# Side-chain changes in a minibinder against a DUF1311 domain-containing protein

The target was a DUF1311 domain-containing protein from an Alphaproteobacteria bacterium.

Target sequence: MKRPSRLFFAGLAAALVASPLASAQTAEDCGNLPGTSTTHDLDLCYDRVYQRADAELNTVYRQLTDRLADPSERELLQQAEEVWVQYRDKECAFETAGTREGTIHPIEVSICLTAKTQAHIEELQQQLNCPDGDPTCMHHKKEGGG

Starting binder sequence: NSERAKRALKRLKIIHKFFEKALERLEKEGGDNEEEKKAAKEMIKEIDELIKDAEDELAELEAEEAAQQ

This is the structural model for those sequences.
Amino acid sequence: MKRPSRLFFAGLAAALVASPLASAQTAEDCGNLPGTSTTHDLDLCYDRVYQRADAELNTVYRQLTDRLADPSERELLQQAEEVWVQYRDKECAFETAGTREGTIHPIEVSICLTAKTQAHIEELQQQLNCPDGDPTCMHHKKEGGG
Amino acid sequence: NSERAKRALKRLKIIHKFFEKALERLEKEGGDNEEEKKAAKEMIKEIDELIKDAEDELAELEAEEAAQQ
């Protein structure tokens, strides 16, 4: 089972030493691994794609938290995201149970987790992009002093 | 329901395509890679069976849903 994500508040600027396999960043890159690649190599590739999607989620979550003017809305968002992360993990475990006895199972789990994480990122980005005064959106800080 | 079956089928096809491409590359390279070719062929066969079962189940679910509408 893949490790559940954790929400982070720290920004990190780091110089990374890229290797060819370490720079496989998308699901398309995983489809282009060398022909000698093993099931384990594919598992590592899709796990990395998931970890990047999870890191993007943490970034968008922090951006949205920073934009919300109302402390009670920030608390509601935090509580919802904690439960949503648990939901994602449990739902993917259920949805991939048919392969749980096979060597491709971790790969299928990573693909499931990535897809759900990307969809959730889109939901949070819609909140970031809401126009002022839209009653379906949380209250954002105003420019110049929110 | 059929939504989860559709998503599972899509994931199986993604994984299947990887091993088909891997086998194609191994066959073009030649050399001493018979163990890798055998492993890829076995994986493709296993995934083919999973896909066929999933396609059959999806068709049954869709037929049941259409009959209830």
């Amino acid at each position: 089972m893949k490790r559940p994500s954790r929400l982070f508040f720290a920004g990190l600027a780091a110089a990374l030493v890229a290797s060819p396999l370490a720079s496989a960043q998308t699901a398309e890159d995983c489809g282009n691994l060398p022909g000698t690649s093993t099931t384990h190599d594919l598992d590592l590739c899709y796990d990395r794609v998931y970890q990047r999607a999870d890191a993007e989620l943490n970034t968008v979550y922090r951006q949205l938290t920073d934009r919300l003017a109302d402390p009670s809305e920030r608390e509601l968002l935090q509580q919802a995201e904690e439960v949503w992360v648990q939901y994602r993990d449990k739902e993917c475990a259920f949805e991939t149970a048919g392969t749980r006895e096979g060597t491709i199972h971790p790969i299928e789990v990573s693909i499931c987790l990535t897809a759900k994480t990307q969809a959730h990122i889109e939901e949070l980005q819609q909140q970031l992009n809401c126009p002022d005064g839209d009653p379906t959106c949380m209250h954002h800080k105003k420019e110049g002093g929110g | 329901n059929s939504e989860r079956a559709k998503r599972a089928l899509k994931r199986l096809k993604i994984i299947h395509k990887f091993f088909e491409k891997a086998l194609e590359r191994l066959e073009k390279e030649g050399g001493d890679n018979e163990e890798e070719k055998k492993a890829a062929k076995e994986m493709i066969k296993e995934i083919d069976e999973l896909i066929k079962d999933a396609e059959d189940e999806l068709a049954e679910l869709e037929a049941e849903e259409a009959a209830q509408q």

All structures and outcomes below were computational predictions, not laboratory measurements.

## 1. Ile14Arg

Upon Ile14Arg, the complex was predicted to form far less readily than with the starting binder, the current lead. Ile14, in binder helix 1, had grazed target Tyr46 and Ile111. Arginine packed against Ile111 and binder Arg4 gained packing on target Glu91, but binder Phe18 lost target Leu33. A long, charged side chain may have disturbed this hydrophobic patch.

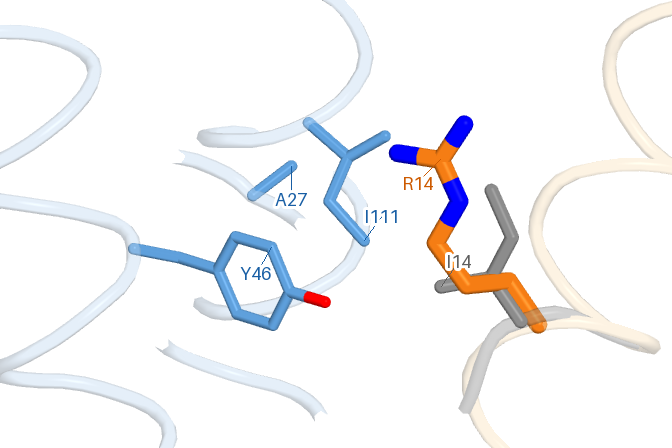
Ile14Arg with target Tyr46 and Ile111, showing the old side chain in gray, the new one in orange and target residues in blue. Here and below, any dashes link polar atoms that lie close in one sampled model; a bond that most other predictions lack is treated as absent in the text.

## 2. Arg11Asn/Phe18Trp/Glu29Arg

Predicted binding by the Arg11Asn/Phe18Trp/Glu29Arg variant fell far behind that of the current lead. In helix 1, Arg11 had formed salt bridges with target Glu95 and Glu108, Phe18 had packed against Leu33 and Leu42, and Glu29 had brushed Thr36. The variant could not be placed reliably on the target, and no single change could be blamed.

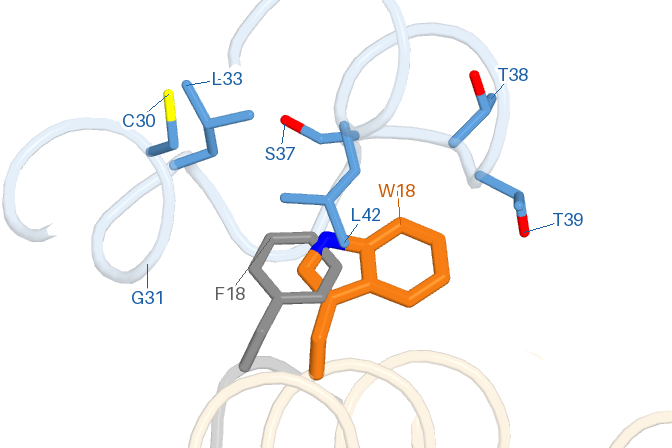
Phe18Trp with target Leu33, Thr39 and Leu42.

## 3. Arg4His

For this binder, Arg4His was predicted to hinder binding. Histidine, near the start of helix 1, kept the packing against target Phe94 and Glu95, but replaced the salt bridge to Glu91 with a hydrogen bond and packing. Being mostly uncharged, it probably complemented this acidic site less well.

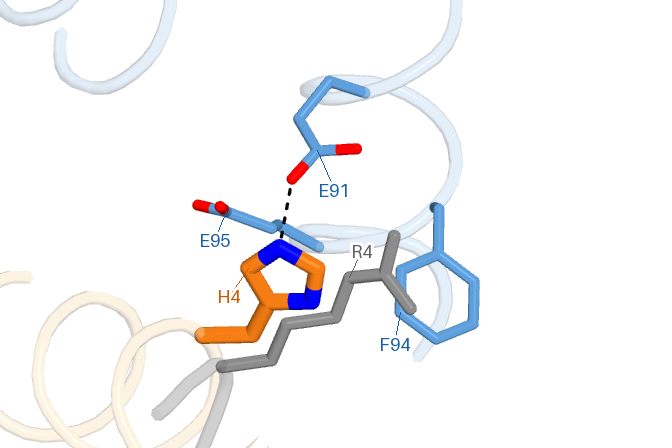
Arg4His with target Glu91, Phe94 and Glu95.

## 4. Asn33His

With Asn33His, the modelled complex formed more readily, and this variant became the current lead. Asn33, in the binder's loop, had made no persistent contact, and histidine only skimmed target Thr36. So light a contact did not explain the gain.

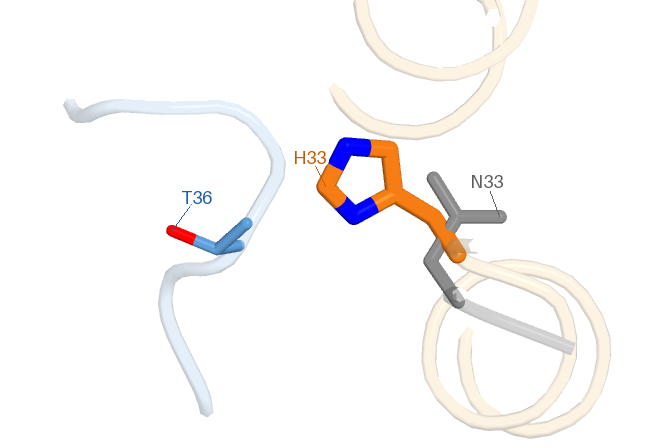
Asn33His with target Thr36.

## 5. Met43Glu

Computed binding by the Met43Glu variant resembled that of the current lead, which was retained. Met43, in helix 2, had lightly touched target Thr39, Thr103 and Ile104. Glutamate hydrogen-bonded to Thr103, and binder Lys21 gained a hydrogen bond to the target's Gly31 backbone. The cost of stripping water from these polar groups may have offset the new bonds.

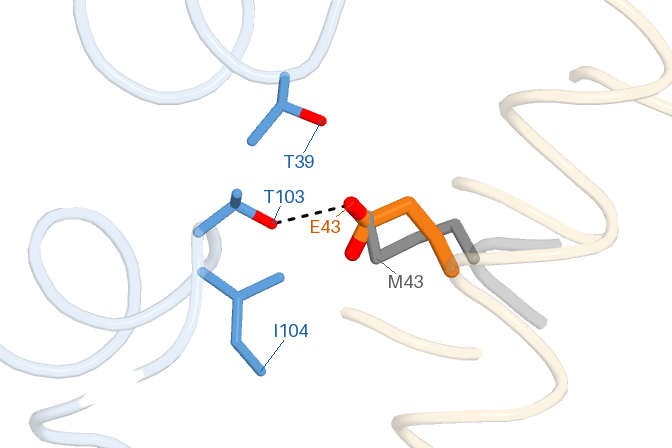
Met43Glu with target Thr39, Thr103 and Ile104.

## 6. Ala22Leu

The Ala22Leu change impaired predicted binding. Both residues packed from helix 1 against Gly35 in a target loop, but with leucine present, binder Leu26 lost its own contact with Gly35. The larger side chain possibly held helix and loop apart.

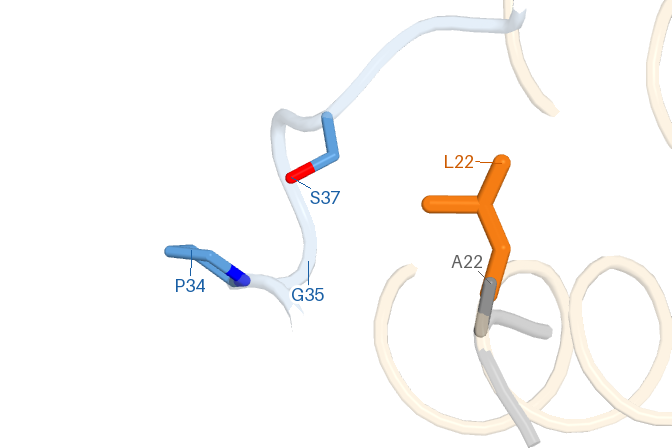
Ala22Leu with target Pro34, Gly35 and Ser37.

## 7. Arg7Gln

After Arg7Gln, the complex was expected to form less readily. Arg7, in helix 1, had formed salt bridges with target Glu91 and Glu95, whereas neutral glutamine only grazed Glu95. Losing these charge pairs apparently outweighed any relief of repulsion from nearby target Lys116.

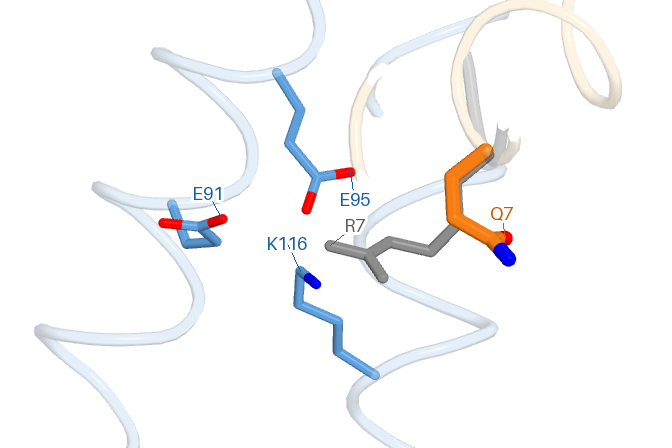
Arg7Gln with target Glu91, Glu95 and Lys116.

## 8. Arg4His/Phe18Tyr/Arg25Thr

Modelled binding by the Arg4His/Phe18Tyr/Arg25Thr variant trailed that of the current lead. His4 again lacked the salt bridge to target Glu91, and Thr25, further along helix 1, lost arginine's hydrogen bond to the Leu33 backbone. Tyr18 kept target Leu33 and Leu42, adding packing on Gly31 and a hydrogen bond to the Pro34 backbone. Arg4His had been unfavorable alone, so the effects of the other changes remained unresolved.

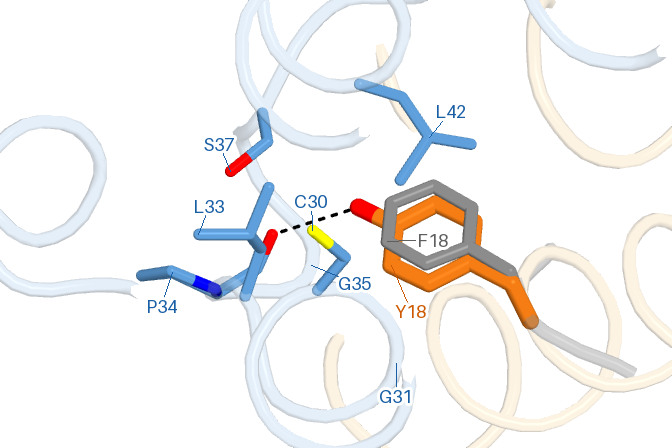
Phe18Tyr with target Gly31, Leu33, Pro34 and Leu42.

## 9. Phe19Leu

In this binder, Phe19Leu severely hindered predicted binding. Phe19, in helix 1, had packed against target Thr39 and Leu42, which leucine scarcely reached. Binder Leu26 also lost target Gly35. Hydrophobicity alone seemed insufficient here without the size of the aromatic ring.

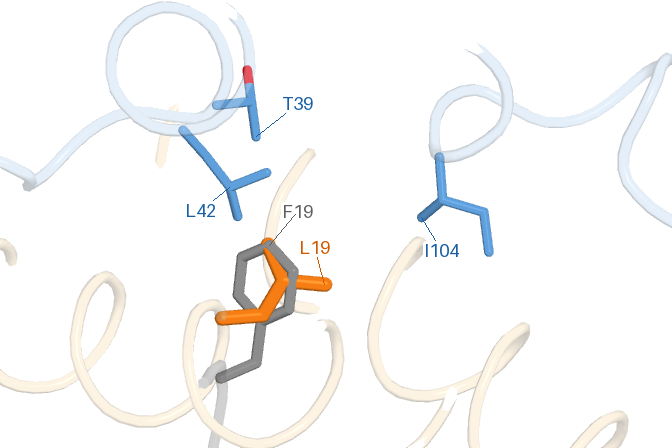
Phe19Leu with target Thr39, Leu42 and Ile104.

## 10. Arg11His/Phe18Met/Arg25His

Upon Arg11His/Phe18Met/Arg25His, the complex was computed to form much less readily. The changes removed the arginine paired with target Glu95 and Glu108, the ring resting on Leu33 and Leu42, and the arginine bonded to the Leu33 backbone. No dependable binding arrangement emerged, and the individual effects could not be separated.

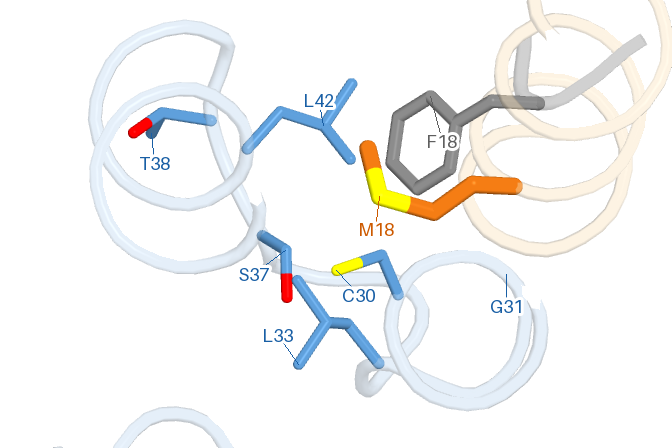
Phe18Met with target Gly31, Leu33 and Leu42.

## 11. Arg11Glu/Phe18Leu/Phe19Leu

Predicted binding by the Arg11Glu/Phe18Leu/Phe19Leu variant lagged far behind that of the current lead, and its position on the target was uncertain. In the former arrangement, binder Glu11 would face like charges on target Glu95 and Glu108, while the leucines would offer less surface to Leu33, Thr39 and Leu42. Phe19Leu had already been very costly alone, so charge reversal could not be singled out.

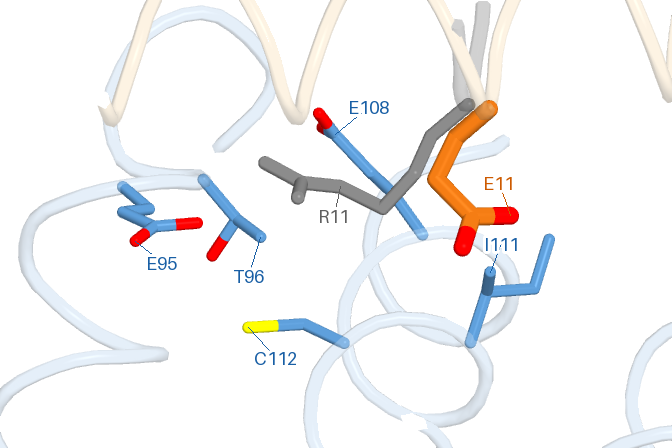
Arg11Glu, laid onto the earlier design's pose, with target Glu95, Glu108 and Ile111.

## 12. Arg11Ala

On its own, Arg11Ala greatly hindered predicted binding and left no reliable docking position. Besides its salt bridges to target Glu95 and Glu108, Arg11 had hydrogen-bonded to the Glu95 backbone and packed against Glu108, Ile111 and Cys112. Alanine has neither the charge nor the reach for this, suggesting that the arginine anchored the interface.

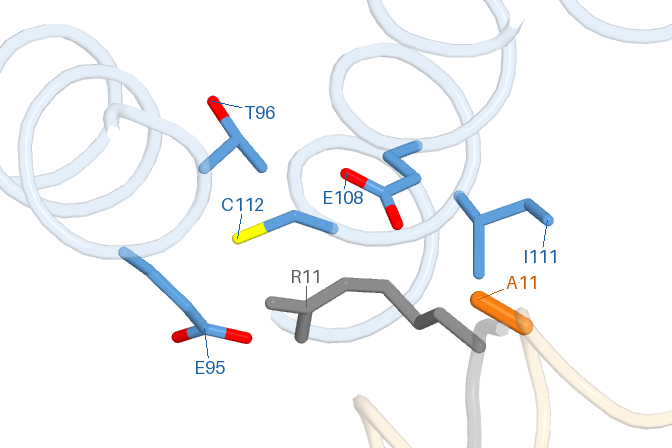
Arg11Ala with target Glu95, Glu108, Ile111 and Cys112.

## 13. Arg7Phe

With Arg7Phe, the modelled complex formed far less readily. Phenylalanine packed against target Cys112 and Ala115 but gave up the salt bridges to Glu91 and Glu95. As with glutamine, the lost charge was a likely cause, and a bulky nonpolar ring beside acidic groups may have added to the penalty.

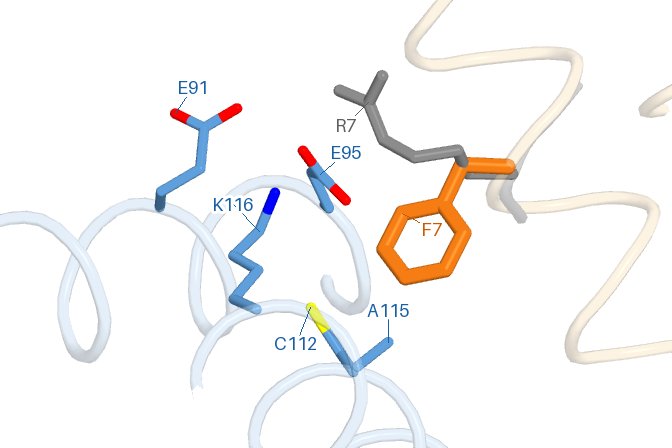
Arg7Phe with target Glu91, Glu95, Cys112 and Ala115.

## 14. Arg25Lys

Computed binding by the Arg25Lys variant surpassed that of the current lead, which it replaced. Lysine kept the hydrogen bond to the target's Leu33 backbone, added one to the Gly31 backbone and packed against Gly35. Its compact amino group may have fitted among the backbone carbonyls better than arginine's broad guanidinium.

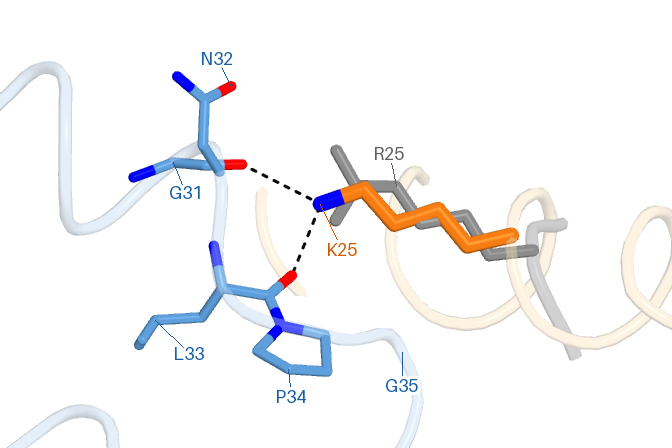
Arg25Lys with target Gly31, Leu33 and Gly35.

## 15. Ala22Thr

For this binder, Ala22Thr was expected to weaken binding. Threonine still packed against target Gly35, but binder Phe19 lost target Leu42 and binder Glu36 lost target Thr36. Together with the leucine result, this suggested little room for anything larger than alanine.

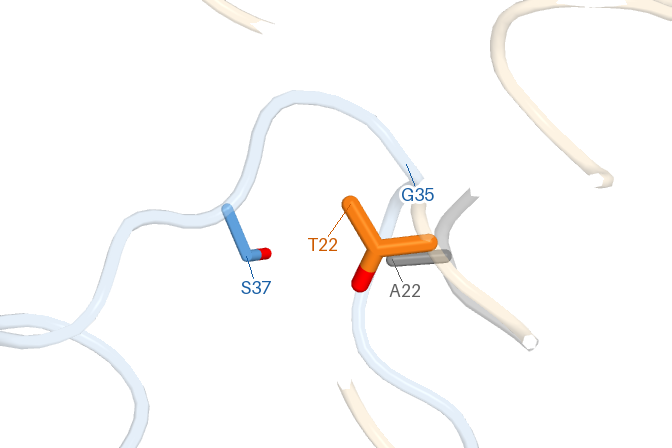
Ala22Thr with target Gly35 and Ser37.

## 16. Ala8Arg/Met43Glu/Leu50Tyr

Upon Ala8Arg/Met43Glu/Leu50Tyr, the complex was predicted to form more readily, and this variant became the current lead. Arg8, in helix 1, grazed target Glu95 and Glu108, as alanine had, and also Gly98. In helix 2, Glu43 exchanged methionine's packing on target Thr39 for hydrogen bonds to Thr39 and Thr103, while Tyr50 packed against Thr99 and Ile104, which leucine had only brushed. Fuller packing and a positive charge near the glutamates may both have helped. Met43Glu had been neutral in an earlier lead, and no change could be credited individually.

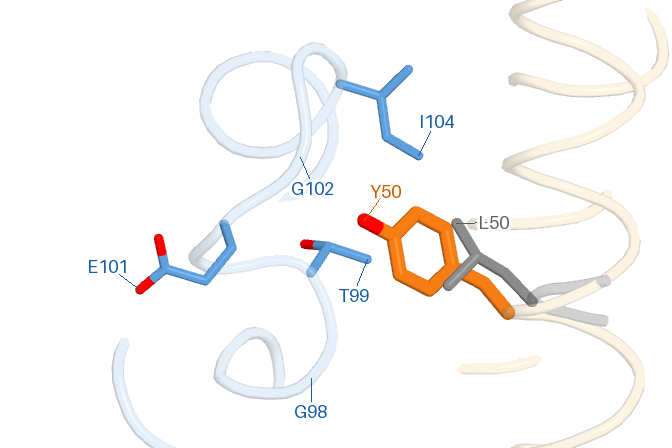
Leu50Tyr with target Thr99, Gly102 and Ile104.

## 17. Arg11Phe

Predicted binding by the Arg11Phe variant fell far short of that of the current lead, which was retained. The variant had no well-defined placement on the target. Phenylalanine offered bulk but could not reproduce arginine's salt bridges to target Glu95 and Glu108, suggesting that filling the space was not enough.

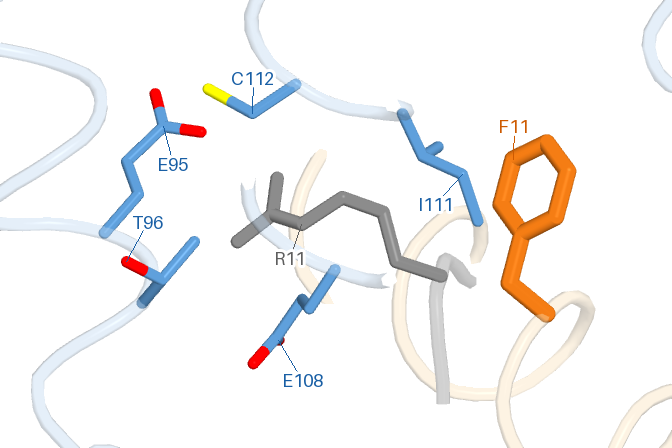
Arg11Phe with target Glu95, Glu108, Ile111 and Cys112.

## Best design and what the predictions favored

The best design was variant 16, carrying Ala8Arg/Arg25Lys/Asn33His/Met43Glu/Leu50Tyr. Its interface was modelled with confidence, and its predicted binding far exceeded that of the starting binder.

Final binder sequence: NSERAKRRLKRLKIIHKFFEKALEKLEKEGGDHEEEKKAAKEEIKEIDEYIKDAEDELAELEAEEAAQQ

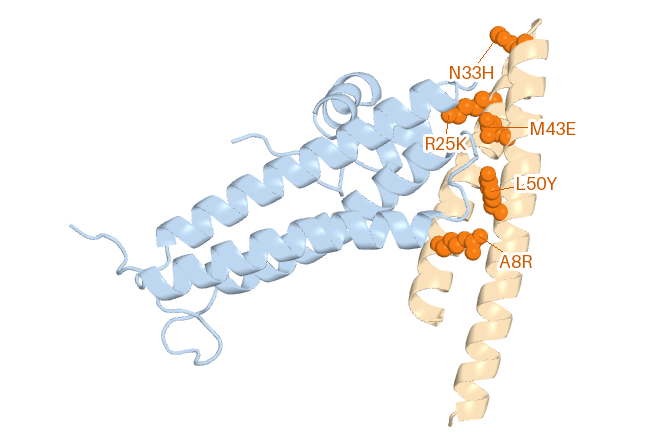
The final complex, with the target in pale blue, the binder in pale orange and side chains that differ from the start as orange spheres.

The predictions favored arginines at binder positions 4, 7 and 11, facing the acidic patch of target Glu91, Glu95 and Glu108. Further along helix 1, they favored hydrophobic packing, with Phe19 against target Thr39 and Leu42. Binder Phe18 covered target Leu33 and Leu42 but was never varied alone, and binder Ile15, never changed, packed against target Ile104, Ile107 and Ile111.

Beside target Gly35, the preferred binder residues were a small alanine at 22 and a lysine at 25 able to bond to the target backbone. Histidine at binder position 33 helped for unclear reasons. Arg8, Glu43 and Tyr50 were favored as a set, with the helix 2 residues offering hydrogen bonds to target Thr39 and Thr103 and aromatic packing on Thr99 and Ile104.

The predictions argued against removing the positive charge at binder position 4, 7 or especially 11, placing arginine at 14, shrinking Phe19 or enlarging Ala22.